Client: The target ends in a tyrosine, right at the binding site. What surrounds it?

Consultant: That tyrosine adjoins a hydrophobic patch. Elsewhere, the site offers an exposed strand edge and a helix bearing tryptophans and a histidine. The target is a DUF960 domain-containing protein from Eubacteriales.

Client: The target sequence is MFDDQKFLTCGVENEIPSWLTNLMWHMVLTMEVESKDYLQVFRLTKTPVGQHIVHEQEQPPYRYELDVSCDDAVDTKVFVIDNLTHSTMLLAEEY

The starting minibinder, 82 residues long, is GPIITIAEALKIMLLRFLRDPEEVEAFLEAIREAEDAGYSERELMKILNDIFDQNLYLQYVDDPEGFDAEERERLRRFRKKR

In silico complex, binder last:
Amino acid sequence: MFDDQKFLTCGVENEIPSWLTNLMWHMVLTMEVESKDYLQVFRLTKTPVGQHIVHEQEQPPYRYELDVSCDDAVDTKVFVIDNLTHSTMLLAEEY
Amino acid sequence: GPIITIAEALKIMLLRFLRDPEEVEAFLEAIREAEDAGYSERELMKILNDIFDQNLYLQYVDDPEGFDAEERERLRRFRKKR
């Protein structure tokens, strides 16, 4: 799961810096969980020192948080979805 | 958790991604050499981000369509969930 071709929407490309999209993809690829849910959720919030990142899946429950010092933080929600043949990263508001 | 730099976050994830011990050791040595040579955090971040780009082969789409009804319903629930 998440092992095939990977896509970004234009919304993600326009709103989220590339270091953060790459970090989120690798957080999915390296997550230590018994099985990966096809829906991965990222809650992104700005903090006074940079970017707060919450990575979750529902089944089985998984949650990981990270704080990164940066000057280009964003406030948004991101989905990463696998469908057996490819995976897509998109803004939650795009659906 | 502590606040880390972009380069440090990318390093951690790349180390978790590598599985071959020889690749891990080569990567750690390359990072030590760059740090000893005085590479800035920004320079390290760019190098690491380029490696991630090469690993991912990302492609772009205009429209995130192609989800079935069950997937769309689940996405809608998580979009609203705080």

How is each trial judged?

Consultant: Against the incumbent, the best design so far, whose mutations carry forward. All structures and effects on binding are computed, not measured.

Client: In the binder, Phe52 lies against target Asn22 and His26, while Asp62 grazes target Cys10. What about Phe52 to Tyr with Asp62 to Trp?

Consultant: The pair is predicted to destabilize the complex severely, so the starting design stays. No reliable pose emerges. The added hydroxyl or bulky indole may be hard to accommodate, but neither can be singled out.

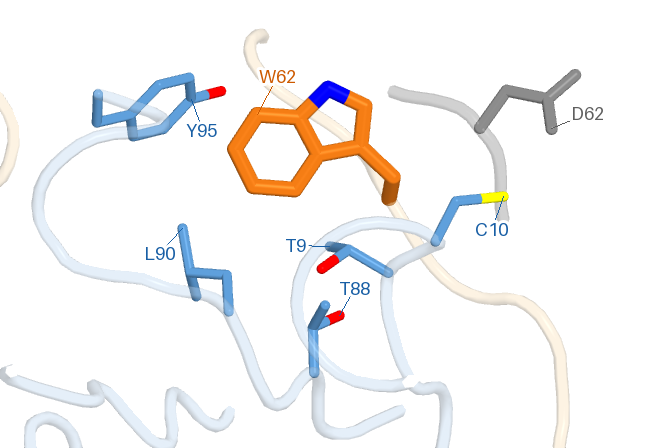
Asp62 to Trp, overlaid on the earlier pose near target Cys10 and Tyr95, with the old side chain gray, the new orange and target residues blue. Here and below, any dashes link polar atoms that lie close in one sampled model; some don't hold up in repeat predictions, and the text doesn't count them.

Client: Tyr60, on the binder's strand, touches target Leu8 and Glu13. And Tyr60 to Arg?

Consultant: This is predicted to stabilize the complex and becomes the incumbent. Arg60 contacts target Cys10 and forms a salt bridge with Glu13, whose carboxylate probably prefers a charged partner to mere packing.

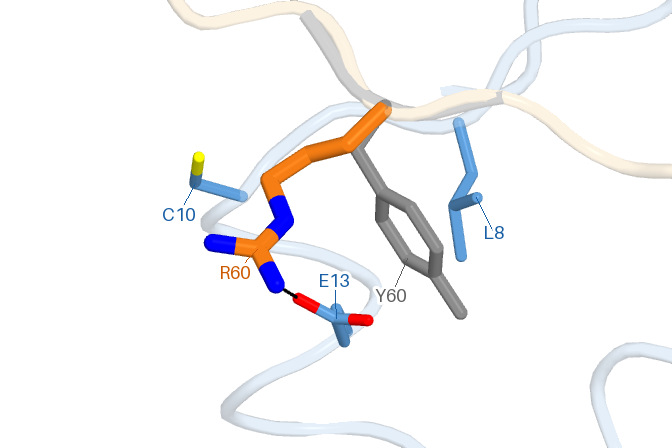
Tyr60 to Arg, with target Leu8, Cys10 and Glu13.

Client: Now Phe52 to Met, beside target Asn22 and His26, with Arg82 to Gln, whose backbone hydrogen-bonds to target Arg43?

Consultant: A more stable complex is predicted, and both are kept. Met52 also reaches target Leu23, binder Asn55 gains a hydrogen bond to target His26, and Gln82 only brushes Arg43. Flexible methionine may fit better, or removing a positive charge near Arg43 may help.

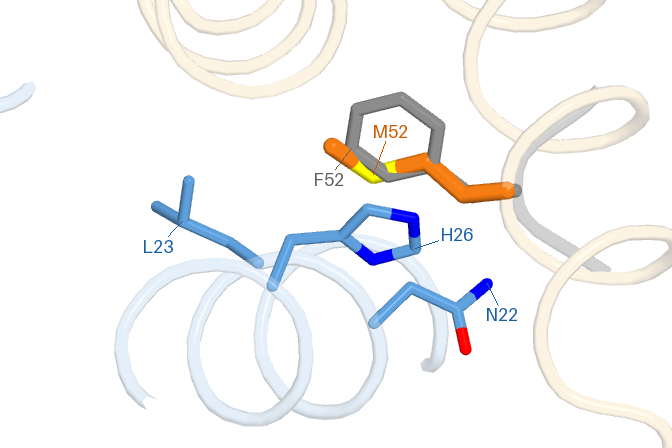
Phe52 to Met, with target Asn22, Leu23 and His26.

Client: What of Leu10 to Met with Tyr57 to Leu? The leucine rests on target Leu23, and the tyrosine skims target Lys6.

Consultant: Predicted stability is about the same, so neither is adopted. Met10 contacts target Trp19 instead, and Leu57 remains peripheral. One hydrophobic contact seems to replace another.

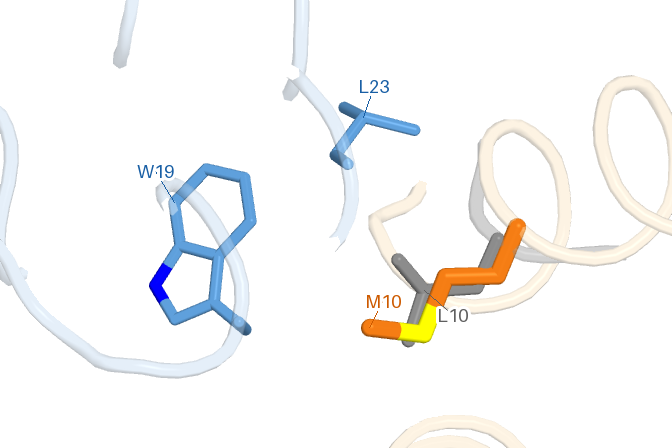
Leu10 to Met, with target Trp19 and Leu23.

Client: Phe17 covers target His26, Leu29 and Thr30, and Pro64 meets target Thr9 and Leu90. Suppose Phe17 to Gln and Pro64 to Ala?

Consultant: The incumbent stays, with no real change predicted. Gln17 hydrogen-bonds to His26, while Ala64 has no lasting target contact. Polar bonding may offset the lost packing.

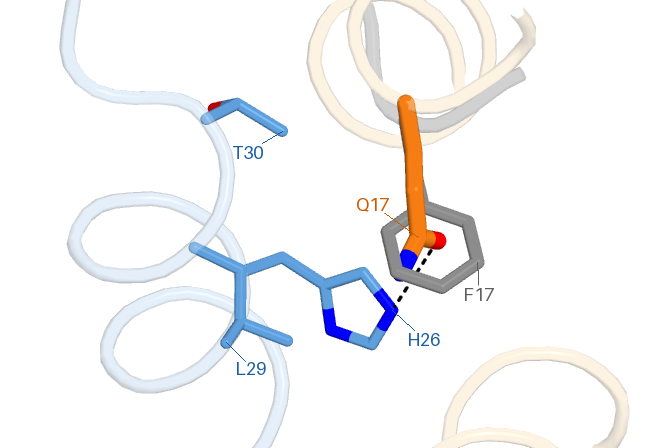
Phe17 to Gln, with target His26, Leu29 and Thr30.

Client: Gln59 pairs its backbone with target Lys6 and Leu8 and touches Gln5 and Phe7. What does Gln59 to Arg do?

Consultant: It is predicted neither to stabilize nor to destabilize the complex, and is set aside. Arg59 keeps those contacts, probably because strand pairing relies on the backbone.

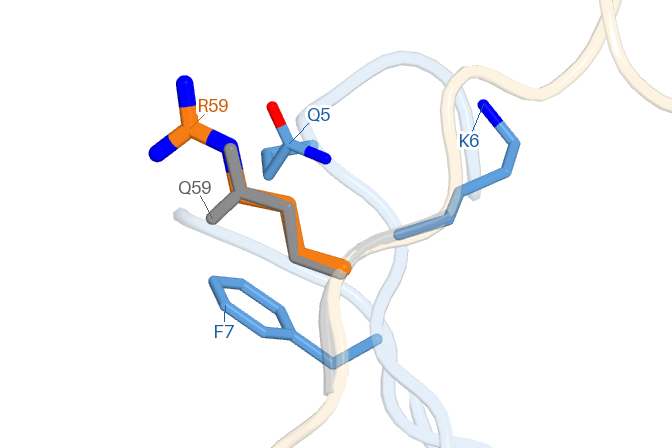
Gln59 to Arg, with target Gln5, Lys6 and Phe7.

Client: And Arg16 to Ala, where the arginine leans on target Thr30?

Consultant: Again the prediction is level, and Arg16 stays. Alanine still reaches Thr30, suggesting that the long, charged side chain adds little.

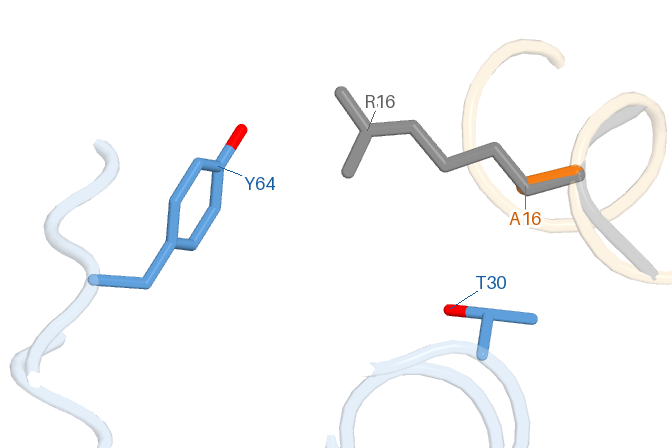
Arg16 to Ala, with target Thr30 and Tyr64.

Client: Leu56 sits among target Lys6, Asn22, Trp25 and His26, and Leu58 against Lys6, Leu8 and Trp25. How about Leu56 to Ile with Leu58 to Glu?

Consultant: They leave predicted stability much as it was and are dropped. Ile56 keeps all but Asn22, while Glu58 touches Leu8 and hydrogen-bonds to Trp25. That bond may compensate for reduced hydrophobic contact.

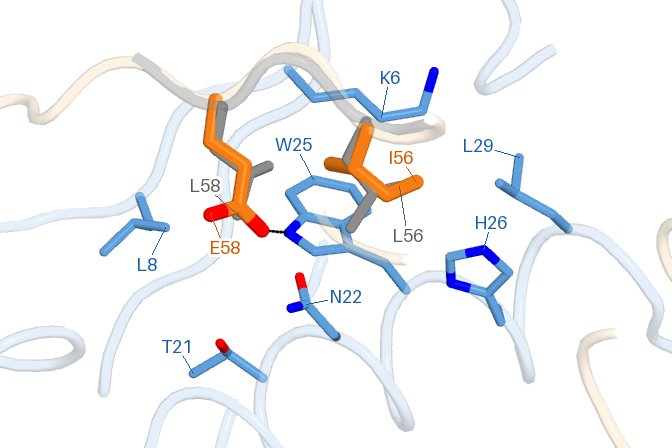
Leu56 to Ile and Leu58 to Glu, around target Lys6, Leu8 and Trp25.

Client: Arg60 has its salt bridge to target Glu13, and Arg72 lies on target Tyr95. What follows from Arg60 to His with Arg72 to Lys?

Consultant: No appreciable shift is predicted, so both arginines remain. His60 touches target Leu8 and hydrogen-bonds to Glu13. Lys72 still meets Tyr95, adding a backbone hydrogen bond. Glu13 apparently accepts a hydrogen bond in place of the salt bridge.

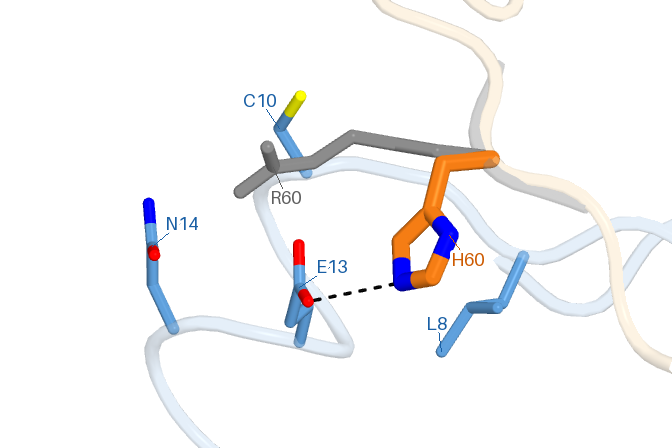
Arg60 to His, with target Leu8, Cys10 and Glu13.

Client: Take Phe17 to Met, over target His26, Leu29 and Thr30, with Leu56 to Ala, amid target Lys6, Asn22, Trp25 and His26.

Consultant: That is predicted to destabilize the complex greatly, and the incumbent stands. Met17 keeps the phenylalanine's partners, but Ala56 hardly reaches Lys6 and His26, and binder Asn55 loses its hydrogen bond. Since isoleucine was tolerated, a cavity at 56 is the likely cause, though the mutation is not isolated.

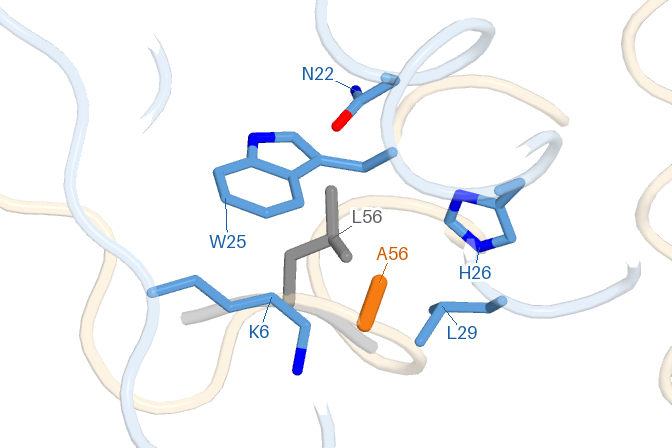
Leu56 to Ala, with target Lys6, Asn22, Trp25 and His26.

Client: Arg72 touches target Tyr95, as does Leu75, which also meets target Leu39, Phe79 and Ile81. What about Arg72 to Leu with Leu75 to Val?

Consultant: The modelled complex is about as stable, so nothing is kept. Leu72 stays on Tyr95, and Val75 gives up only Ile81. A smaller hydrophobic residue seems sufficient.

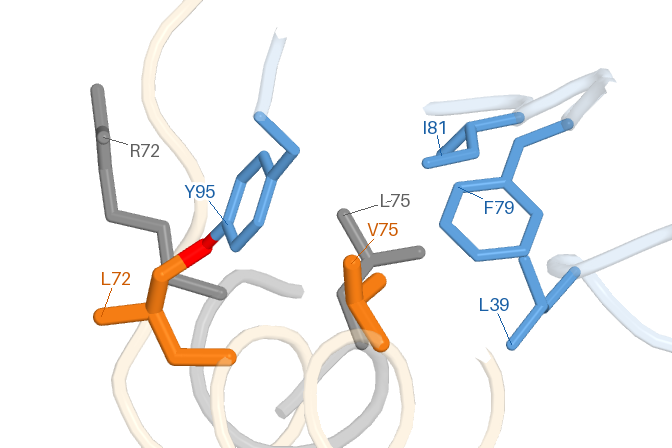
Arg72 to Leu and Leu75 to Val, with target Leu39, Phe79, Ile81 and Tyr95.

Client: On that same patch, Leu75 to Phe, along with Arg79 to Thr, where the arginine contacts target Phe79?

Consultant: Neither gain nor loss is predicted, and the incumbent holds. Both new residues keep their predecessors' partners, so the patch appears to accept a ring too.

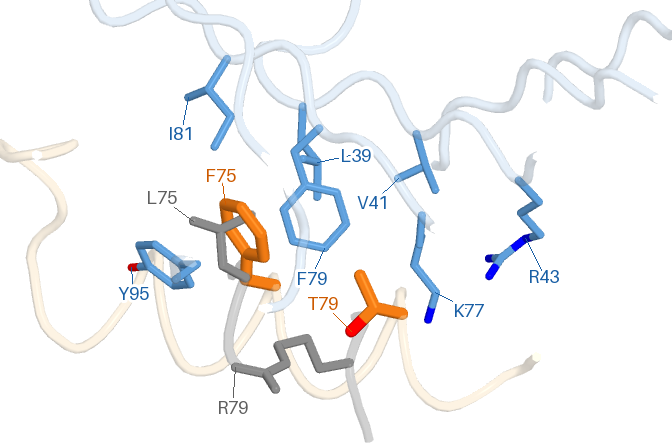
Leu75 to Phe and Arg79 to Thr, near target Leu39, Phe79 and Tyr95.

Client: Met13 nestles against target Leu23, Met27 and Tyr64. And Met13 to Phe?

Consultant: Its predicted effect is negligible, so methionine stays. Phe13 adds target His26, but binder Asp53 loses its hydrogen bond to target Asn22. The changes may cancel.

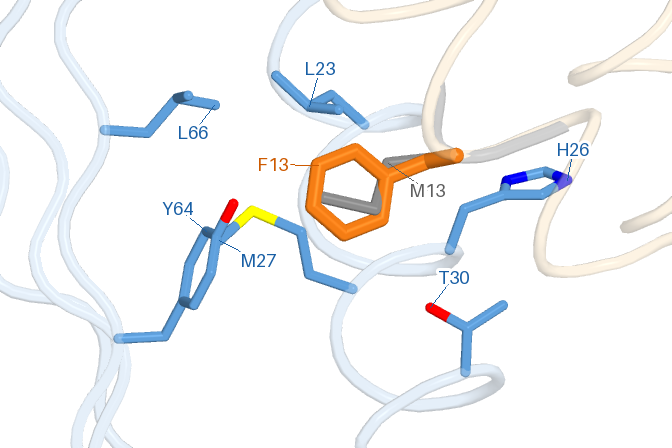
Met13 to Phe, with target Leu23, His26, Met27 and Tyr64.

Client: Ile4 touches target Leu66 and pairs its backbone with Asp67 and Ser69. Ile6 meets target Trp19, Val68 and Cys70. What of Ile4 to Leu with Ile6 to Pro?

Consultant: Stability is predicted to hold steady, and both are passed over. Leu4 loses Leu66 but preserves the pairing, while Pro6 keeps Trp19 and Val68. Proline is probably tolerated because it sits near the helix's start.

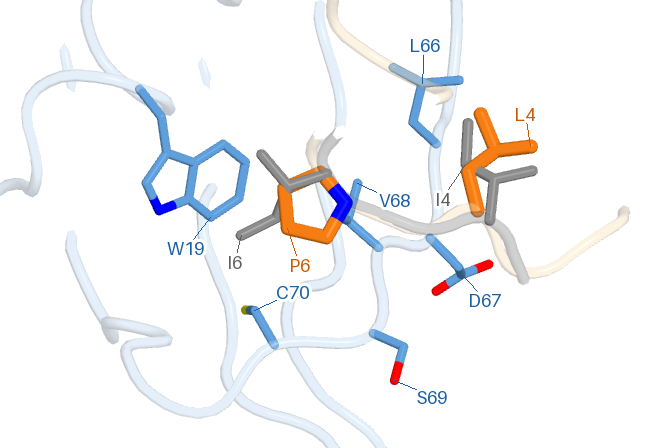
Ile4 to Leu and Ile6 to Pro, near target Trp19, Leu66 and Val68.

Client: Consider Leu58 to Val, against target Lys6, Leu8 and Trp25, with Arg74 to Met, where the arginine forms a salt bridge to target Asp37 and touches Tyr38.

Consultant: The prediction is a tie, leaving the incumbent in place. Val58 adds target Phe7, and Met74 contacts Tyr38 and Leu39. Extra packing may make up for the salt bridge.

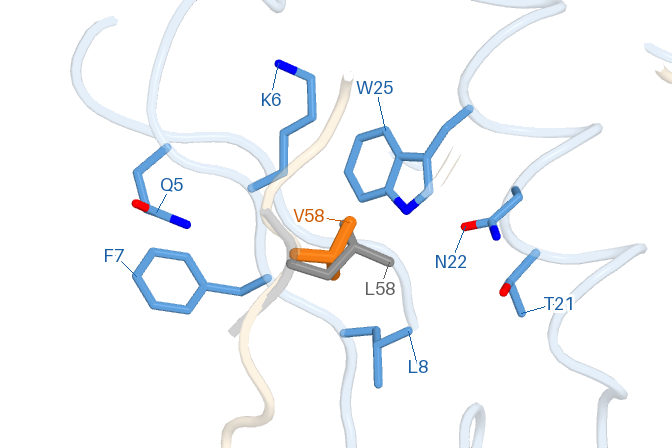
Leu58 to Val, with target Lys6, Phe7, Leu8 and Trp25.

Client: Glu71 lies against target Tyr38 and Asn83, and Leu75 against target Leu39, Phe79, Ile81 and Tyr95. Suppose Glu71 to Met with Leu75 to Phe?

Consultant: Predicted stability hardly moves, and neither is retained. Met71 just grazes target Thr88, Phe75 shifts to Ile81, Leu90 and Tyr95, and binder Val61 loses its backbone bond to target Cys10. The contacts do not explain why this costs so little.

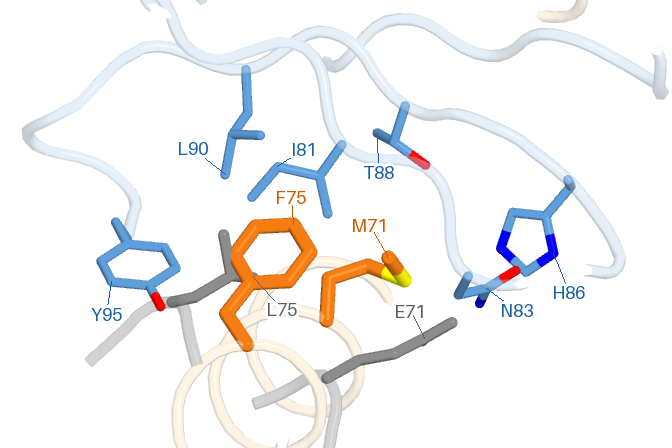
Glu71 to Met and Leu75 to Phe, with the old binder overlaid on the new pose near target Ile81, Thr88, Leu90 and Tyr95.

Client: What about Gln59 to Arg, paired with target Lys6 and Leu8, together with Arg72 to Gln, on target Tyr95?

Consultant: Together they are predicted to stabilize the complex, giving a new incumbent. Both keep their contacts, and binder Arg76 now reaches Tyr95. Arg59 alone was neutral, which points to Gln72 or the combination, though the contacts offer little explanation.

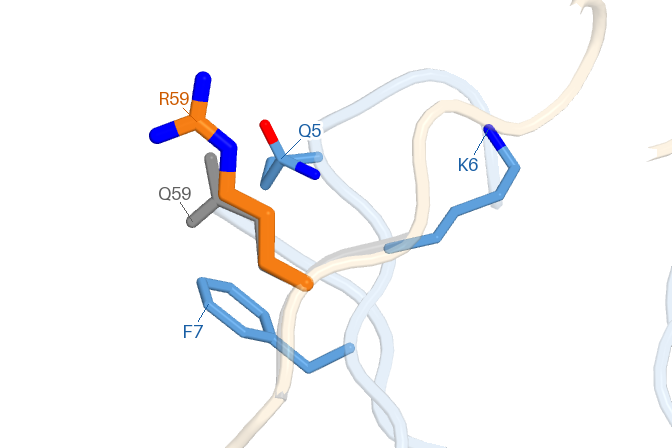
Gln59 to Arg, with target Gln5, Lys6 and Phe7.

Client: Which design is best overall?

Consultant: That one, carrying Phe52 to Met, Gln59 to Arg, Tyr60 to Arg, Arg72 to Gln and Arg82 to Gln. It is predicted, with a confident pose, to form a far more stable complex than the start.

Its sequence is GPIITIAEALKIMLLRFLRDPEEVEAFLEAIREAEDAGYSERELMKILNDIMDQNLYLRRVDDPEGFDAEEQERLRRFRKKQ

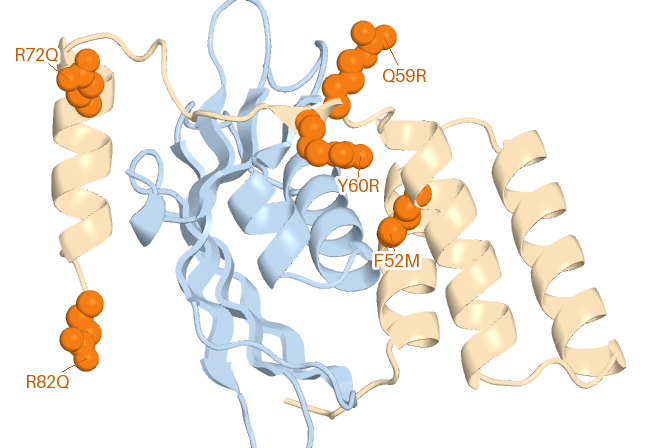
The final complex, with the target pale blue, the binder pale orange and changed side chains as orange spheres.

Client: So what does this target want from a binder?

Consultant: The predictions favor backbone pairing from binder positions 59 and 61 to target Lys6, Leu8 and Cys10, and from position 4 to target Asp67 and Ser69. Target Glu13 suits a polar partner at binder position 60, such as arginine.

Along the target's helix, they favor a substantial aliphatic residue at binder position 56, against target Trp25 and His26, with methionine at 52 and hydrophobic residues at 6, 10 and 13. Binder Leu75 and Phe78 cover the patch around target Leu39 and Phe79, with latitude in size at 75. Glutamines at 72 and 82 belong to improved designs, though neither was tested alone.

The combinations to avoid are alanine at 56 with methionine at 17, and tyrosine at 52 with tryptophan at 62.